The target was the bacterial large ribosomal subunit protein bL21.

Target sequence: MSYAIIKTGGKQYRVRQGDRLRVEKLAGDVGAEISLDSVLALGGGADLKLGDGLGLVTAKILAHGRGRKIRIWKSKRRKGYEKRQGHRQSYTEIQITALPA

Starting nanobody, numbered sequentially along the chain: DVQLQESGGGLVQAGGSLRLSCAASGSLLSARHVGWWRQAPGKEREFVARINSKGKPLLADSVKGRFTISIDSAENTLALQMNRLKPEDTAVYYCFADYGRLYWGQGTQVTVSS

Folding the sequences together gives this model.
């Protein structure tokens, strides 16, 4: 069973063809196919391949979205610290359409 | 909308050579990647080669040393020179260009007889 390790948005993902996963936001319209060019490893064959230059992974954009709001809540120790900035994680849902090998 | 048109496919004996060409309606030099994938019947697509935006080629291990990829910037065409062809190279070869969105040609059949 072939798989790749890809890096996008500062995170690594182990993927196989057909996998659906949420990654850090990517540019592109829903329905478009894109290339992911940071392929760190290829495995599931006779040998594990590591390093740069392992080819491209292709994926189809299924959706864009924003995750739940993440709040870092500090106690009300100081009056000026009552303002909290919400953090929402933007994501792109993709389906892997091809691995390089 | 970028349009890609492959040519140069056909039937060849094992050990022979073919040169595939891909004409593009958009500038190939402005793409993030341009290159080739292939798909044999009943198999998943396989990466063959690409040239990145800095002009650096990358070839899959299965074709390294036998295939060469290049851009003719004056003609705005992408080429794949395929030498020492093997039956396992038999596939439909698709030109692609990546401008953030991938564009594909319709494919050209390469058949390598034993």
């Amino acid at each position: 069973m072939s798989y790749a390790i890809i890096k996008t948005g500062g995170k690594q993902y182990r993927v196989r063809q057909g996998d659906r996963l949420r990654v850090e936001k990517l540019a592109g319209d829903v329905g478009a196919e894109i290339s992911l060019d940071s392929v760190l490893a290829l495995g599931g064959g006779a040998d594990l391949k590591l390093g740069d230059g392992l080819g491209l992974v292709t994926a189809k954009i299924l959706a864009h979205g924003r995750g739940r709001k993440i709040r870092i809540w500090k106690s009300k120790r100081r009056k000026g610290y009552e303002k909290r900035q919400g953090h929402r994680q933007s994501y792109t849902e993709i389906q892997i359409t091809a691995l390089p090998a | 909308d970028v349009q890609l048109q492959e040519s140069g496919g056909g039937l060849v004996q094992a050990g022979g050579s073919l040169r595939l060409s891909c004409a593009a309606s958009g500038s190939l030099l402005s793409a993030r990647h341009v290159g080739w994938w292939r798909q044999a019947p009943g198999k998943e697509r396989e990466f063959v080669a690409r040239i990145n935006s800095k002009g650096k080629p990358l070839l899959a291990d299965s074709v390294k040393g036998r295939f060469t990829i290049s851009i003719d910037s004056a003609e705005n065409t992408l080429a794949l020179q395929m030498n020492r062809l093997k039956p396992e190279d038999t596939a439909v070869y698709y030109c692609f260009a990546d401008y953030g969105r991938l564009y594909w040609g319709q494919g050209t059949q390469v058949t390598v007889s034993s």

All structures and binding effects described here were inferred by computation, not observed in experiments.

The first step, p.Phe96Val in the binder's CDR3, was predicted to be strongly deleterious. Phe96 had rested against target Leu56, and with valine the complex could no longer be modelled reliably. The shorter, branched side chain may have failed to cover that leucine. The starting design remained the incumbent.

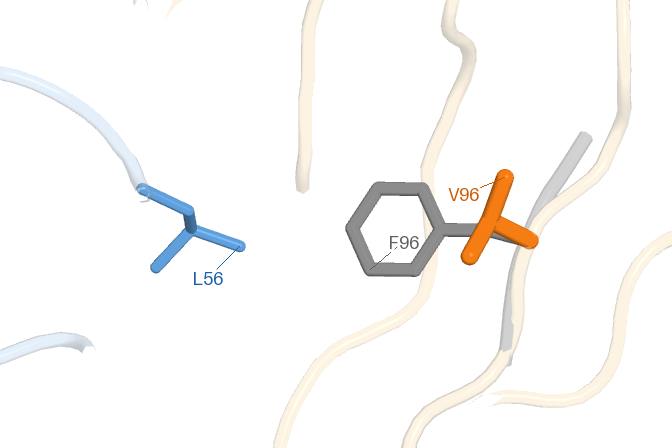
The p.Phe96Val substitution near target Leu56, with the old side chain in gray, the new one in orange and target residues in blue. Here and below, any dashes link polar atoms that lie close in one sampled model; the text follows the consensus of the predictions, so the two can differ.

In CDR2, p.Arg50Lys was expected to hurt badly. Arg50 also lay against target Leu56, and the lysine variant had no dependable placement on the target. Lysine preserves the positive charge, so arginine's reach or its flat guanidinium group probably mattered.

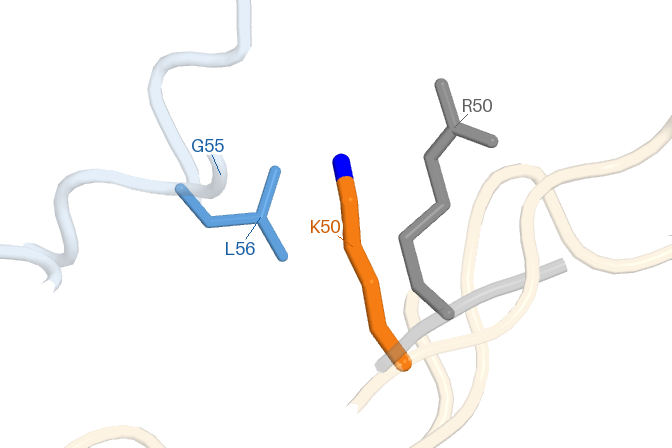
Close-up of p.Arg50Lys with target Gly55 and Leu56.

With p.Phe96Pro, the modelled interaction got much weaker. The aromatic contact with target Leu56 gave way to an uncertain binding arrangement. Proline offers little reach and lacks a backbone NH, so it could have disturbed the binder's strand as well as the contact.

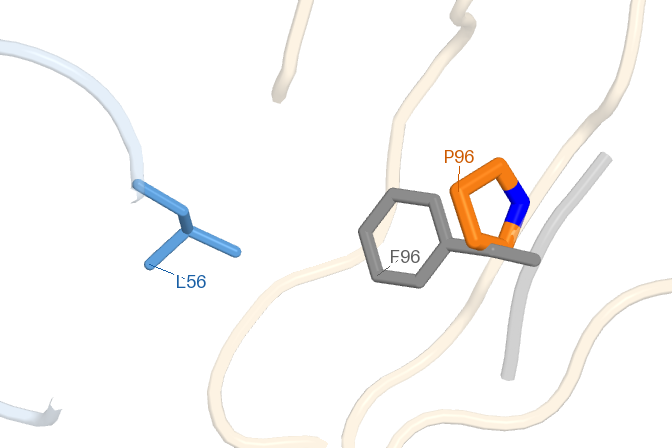
Close-up of p.Phe96Pro with target Leu56.

The CDR3 substitution p.Leu102Ser came out far behind in the prediction. Leu102 had formed a backbone-to-backbone hydrogen bond with target Glu33 while its side chain nestled among Glu33, Ile34 and Thr58. No trustworthy complex emerged with serine, which can make the same backbone bond but supplies little nonpolar surface.

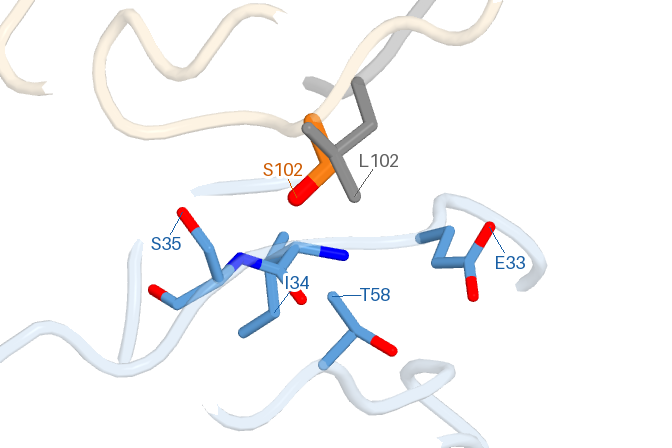
Close-up of p.Leu102Ser with target Glu33, Ile34, Ser35 and Thr58.

At the same position, p.Leu102Lys was predicted to destabilize the complex severely. Lysine might in principle have paired with target Glu33, but its variant could not be positioned with confidence. A flexible, charged chain was presumably a poor replacement for leucine beside target Ile34 and Thr58.

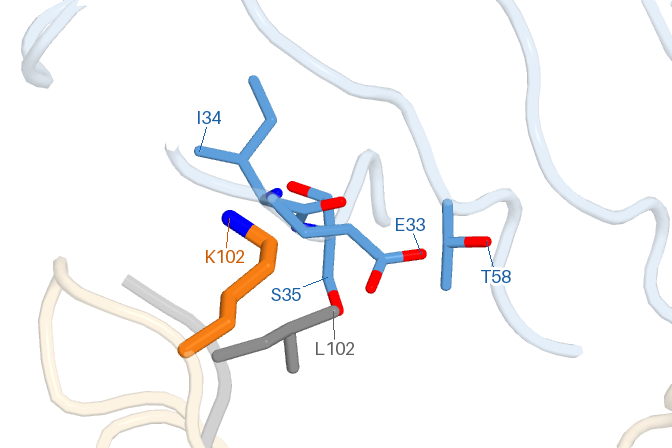
The p.Leu102Lys variant overlaid on the earlier pose, with target Glu33, Ile34, Ser35 and Thr58.

In CDR1, p.His33Arg was expected to hurt greatly. His33 had hydrogen-bonded to target Asp37 and touched both that residue and Leu56. Although arginine complements an aspartate's charge, the binding geometry became uncertain, perhaps because the longer side chain did not fit.

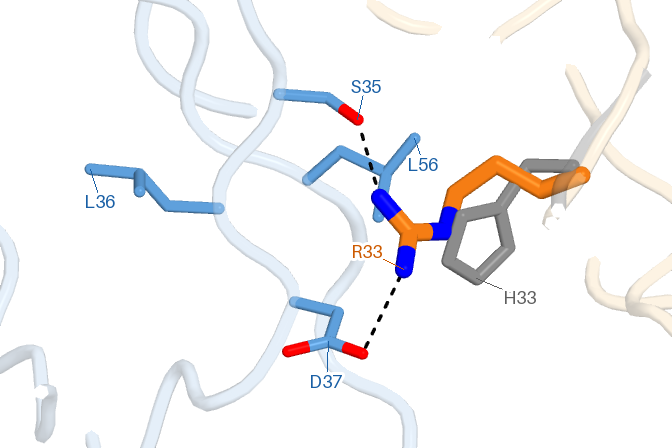
Close-up of p.His33Arg with target Ser35, Leu36, Asp37 and Leu56.

The modelled interaction became far weaker with p.Arg50Asn. The prediction did not settle on a credible complex. Asparagine is short and polar, and probably could not reproduce the surface that arginine had laid against target Leu56.

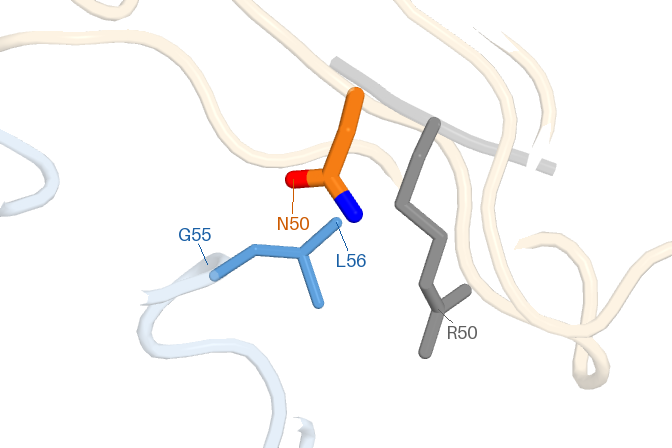
Close-up of p.Arg50Asn with target Gly55 and Leu56.

Next, p.Phe96Tyr was predicted to be highly deleterious. Tyrosine retained the ring that had met target Leu56, yet the complex lost its well-defined arrangement. Aromatic character was therefore not enough, and the added hydroxyl may have been crowded or buried without a partner.

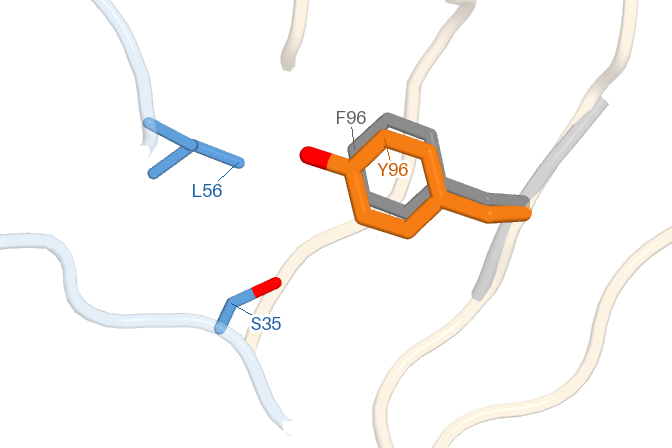
The p.Phe96Tyr variant overlaid on the earlier pose, with target Ser35 and Leu56.

The CDR2 substitution p.Leu58Thr came out behind in the prediction. Threonine touched target Gly53 just as leucine had, and binder Asp98 gained a hydrogen bond to target Ser35. These contacts did not explain the decline, although a smaller, more polar side chain may cover a glycine's exposed backbone less well.

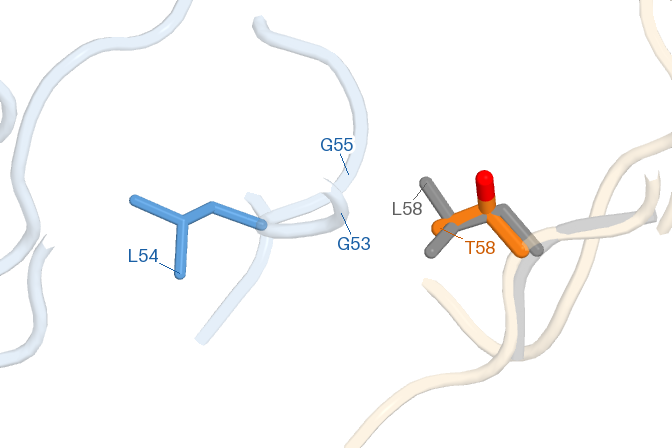
Close-up of p.Leu58Thr with target Gly53, Leu54 and Gly55.

A large destabilization of the complex was predicted for p.Arg50Phe. A hydrophobic ring might seem a natural neighbour for target Leu56, but no reliable binding mode was found. Arginine evidently offered something beyond bulk, possibly its combination of length, flexibility and a polar tip.

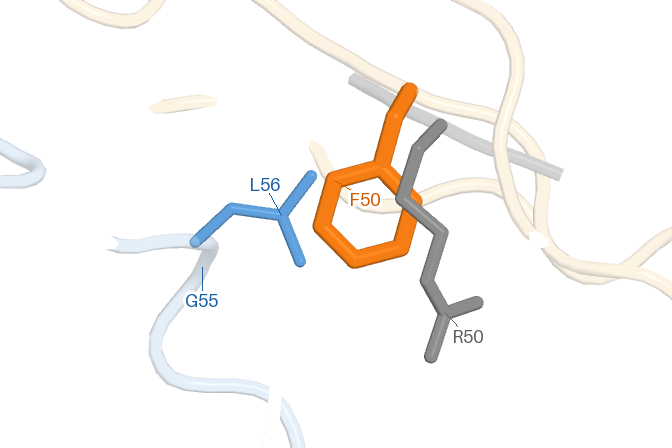
Close-up of p.Arg50Phe with target Gly55 and Leu56.

Reversing the charge with p.Arg50Asp was expected to hurt severely. Aspartate put a short, acidic group where arginine had met the nonpolar target Leu56, and the binder's placement became doubtful. Since lysine had also fared poorly, charge was unlikely to be the whole explanation.

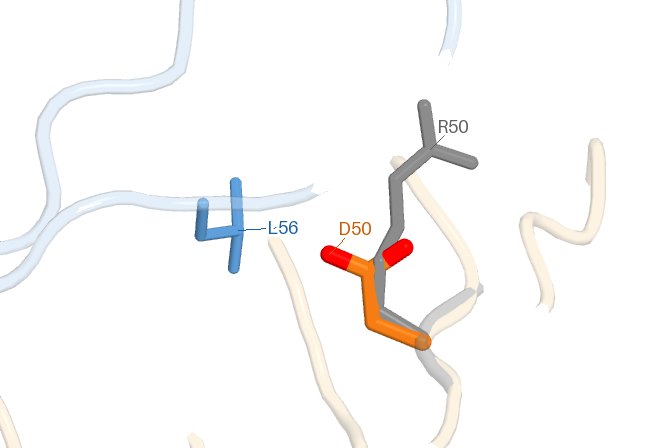
The p.Arg50Asp variant overlaid on the earlier pose, with target Leu56.

In CDR3, p.Arg101Leu made the modelled interaction much weaker. Arg101 had leaned on target Ala32, whereas leucine only grazed Ala27, Gly28, Ala32, Glu33 and Ile34. Binder Arg32 and Asp98 gained hydrogen bonds to target Ser35, and Leu102 came into contact with it. However, the binder lost the His33 hydrogen bond to target Asp37, the Trp37 contact with Pro100 and the Arg45 contact with Ala98, suggesting an unfavorable shift across the interface.

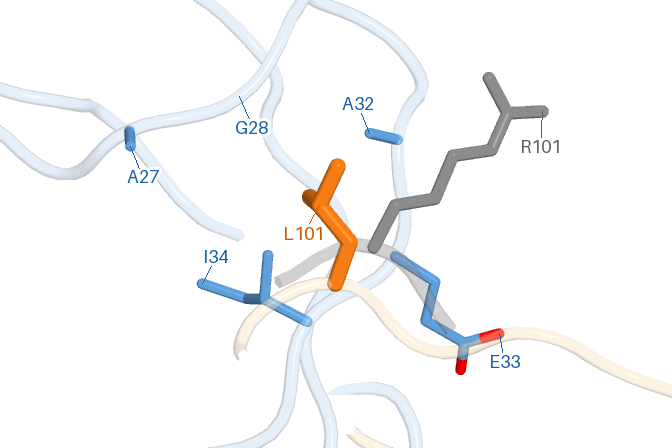
Close-up of p.Arg101Leu with target Ala27, Gly28, Ala32, Glu33 and Ile34.

The CDR1 substitution p.His33Asn was predicted to be beneficial. Asparagine kept the hydrogen bond to target Asp37 but gave up histidine's close packing against Asp37 and Leu56. Fewer contacts did not by themselves explain the gain. Together with the arginine result, it suggested that a compact hydrogen-bonding group suited this space. This design became the incumbent.

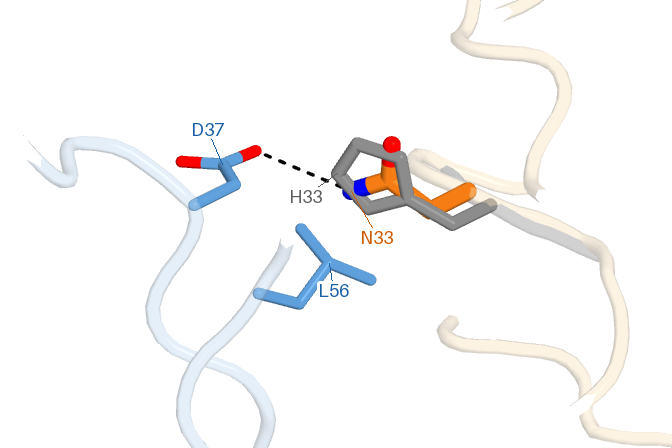
Close-up of p.His33Asn with target Asp37 and Leu56.

Applied to the new incumbent, p.Leu58Thr came out far behind in the prediction. Threonine again touched target Gly53, while binder Asn33 gained contact with target Leu56 and Asp98 hydrogen-bonded to Ser35. This time, two framework interactions with target Pro100 disappeared: the Trp37 contact and the Phe47 backbone hydrogen bond. Their loss may explain why the penalty was larger than before.

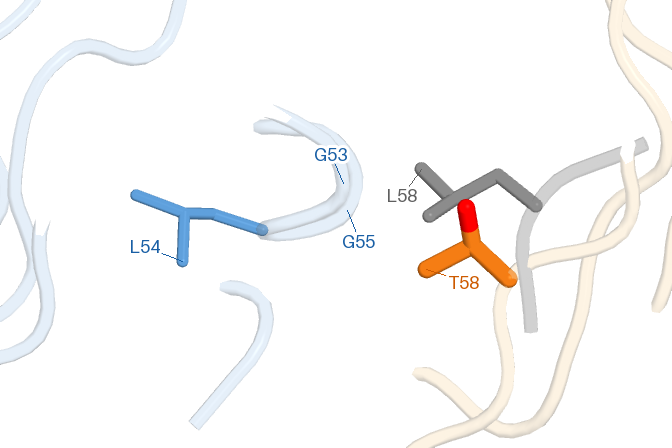
Close-up of p.Leu58Thr with target Gly53, Leu54 and Gly55.

In CDR3, p.Gly100Asn was expected to help. Glycine had only brushed target Ile34, whereas asparagine supplied a side chain that reached target Ala27. Binder Asn33 moved its hydrogen bond from target Asp37 to Ser35 and gained contact with Leu56, and binder Leu58 extended its contact to Gly55. Binder Trp104 no longer pressed against target Glu33, though their hydrogen bond remained. The added contact and the modest reseating may both have contributed. The incumbent now carried p.His33Asn+p.Gly100Asn.

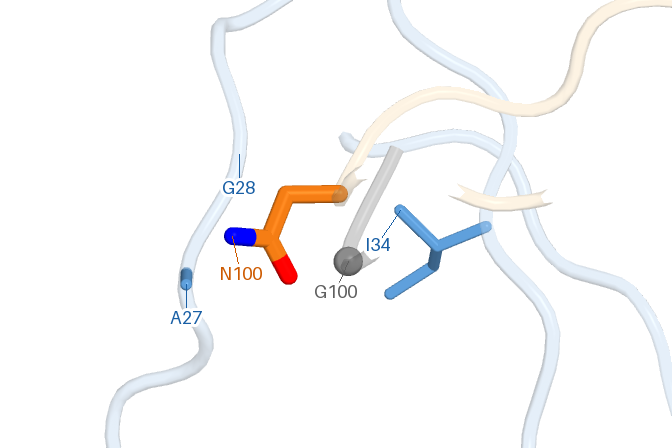
Close-up of p.Gly100Asn with target Ala27, Gly28 and Ile34.

On this background, p.Arg101Leu was predicted to destabilize the complex greatly. Leucine again traded arginine's contact with target Ala32 for glancing ones nearby. Binder Arg32 gained a hydrogen bond to target Ser35, Asn33 switched from Ser35 back to Asp37, and binder Asp98 came close to the like-charged target Asp37. The Trp37 contact and Phe47 backbone bond with target Pro100 were both lost. Arg101 thus appeared to help seat the whole binder.

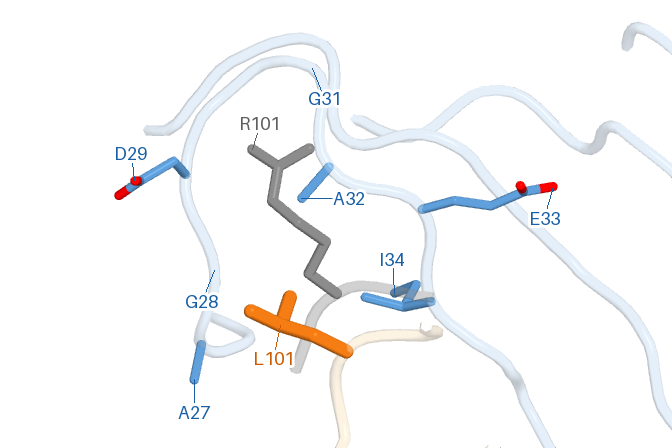
Close-up of p.Arg101Leu with target Ala27, Gly28, Asp29, Gly31, Ala32, Glu33 and Ile34.

The CDR1 substitution p.Arg32Met was predicted to be strongly deleterious. Arg32, which had formed a salt bridge with target Asp37 in the starting design, hydrogen-bonded to the backbone of target Ser35 in the incumbent. Methionine is long but has neither the charge nor the donor groups, which may be why its complex could not be modelled with any certainty.

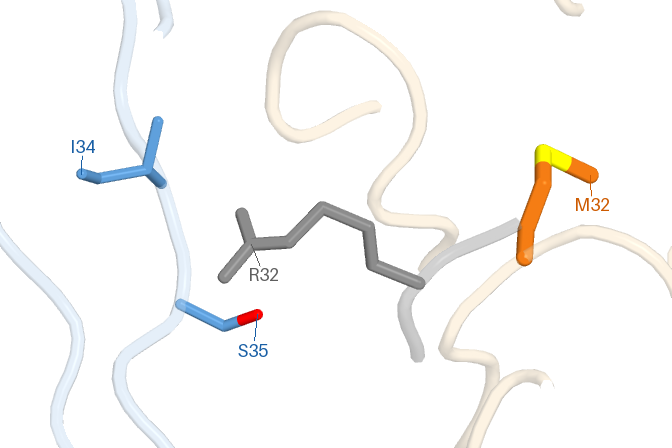
The p.Arg32Met variant overlaid on the earlier pose, with target Ile34 and Ser35.

With p.Leu102His, the modelled interaction weakened sharply. The binder no longer had a clear position on the target. A flat, polar imidazole probably matched the space among target Glu33, Ile34 and Thr58 less well than leucine's aliphatic branches.

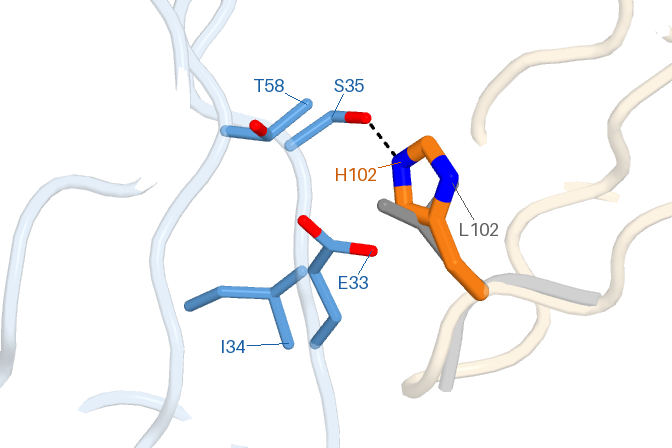
Close-up of p.Leu102His with target Glu33, Ile34, Ser35 and Thr58.

The substitution p.Leu102Thr was expected to hurt substantially. Threonine is branched, but it is shorter and more polar than leucine, and it yielded no convincing complex. Like the other replacements here, it suggested that the backbone bond to target Glu33 needed support from a well-fitting nonpolar side chain.

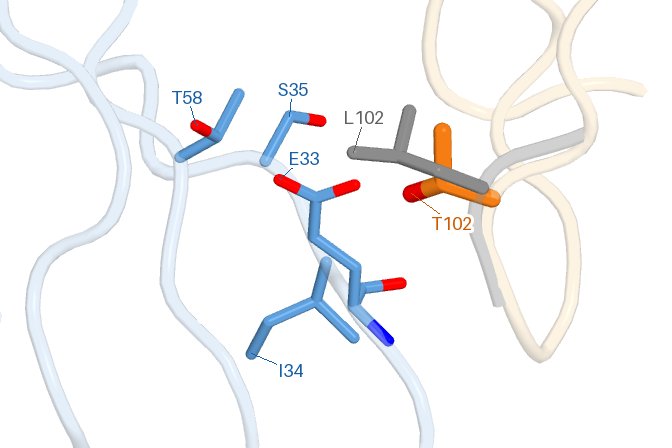
The p.Leu102Thr variant overlaid on the earlier pose, with target Glu33, Ile34, Ser35 and Thr58.

The best design overall carried p.His33Asn+p.Gly100Asn. It came out far ahead of the starting nanobody in the prediction, and its interface was modelled with confidence.

Final sequence: DVQLQESGGGLVQAGGSLRLSCAASGSLLSARNVGWWRQAPGKEREFVARINSKGKPLLADSVKGRFTISIDSAENTLALQMNRLKPEDTAVYYCFADYNRLYWGQGTQVTVSS

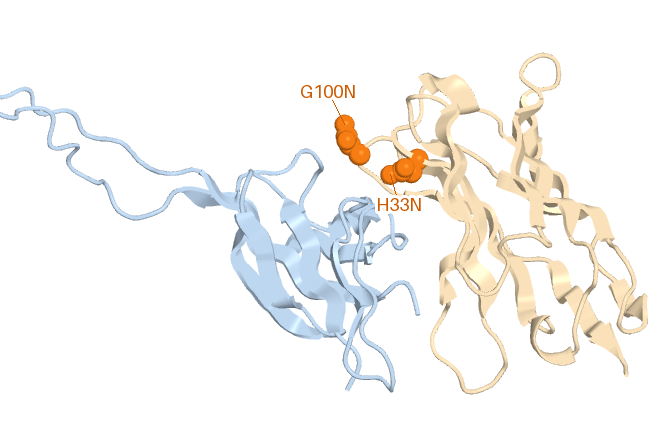
The whole final complex, with the target in pale blue, the binder in pale orange and the side chains that differ from the start as orange spheres.

The predictions favored a binder that surrounded target Leu56 with Trp37, Phe47, Arg50 and Phe96. Neither Arg50 nor Phe96 tolerated any replacement tried, even lysine or tyrosine, respectively. Along the target's Ala32 to Ser35 stretch, they favored arginine at binder position 101 and leucine at 102, the latter combining a backbone bond with nonpolar packing. Target Ser35 was best met by hydrogen-bonding groups, supplied by binder Arg32, a compact Asn33 and Asp98. At the margins, asparagine was preferred to glycine at binder position 100, beside target Ala27, and leucine to threonine at 58, over target Gly53 and Gly55.

The framework also carried much of the modelled interface, although no step varied it. Binder Trp37 and Phe47 held target Pro100, Arg45 formed a salt bridge with Glu33 and hydrogen bonds to Thr58 and Thr97, and Asp61 paired with Lys49. Binder Glu44 and Trp104 hydrogen-bonded to target Gln17 and Glu33, respectively. The predictions argued against polar or charged residues at binder position 102, arginine at 33, methionine at 32, and changes that loosened the hold on target Pro100, even when new hydrogen bonds appeared elsewhere.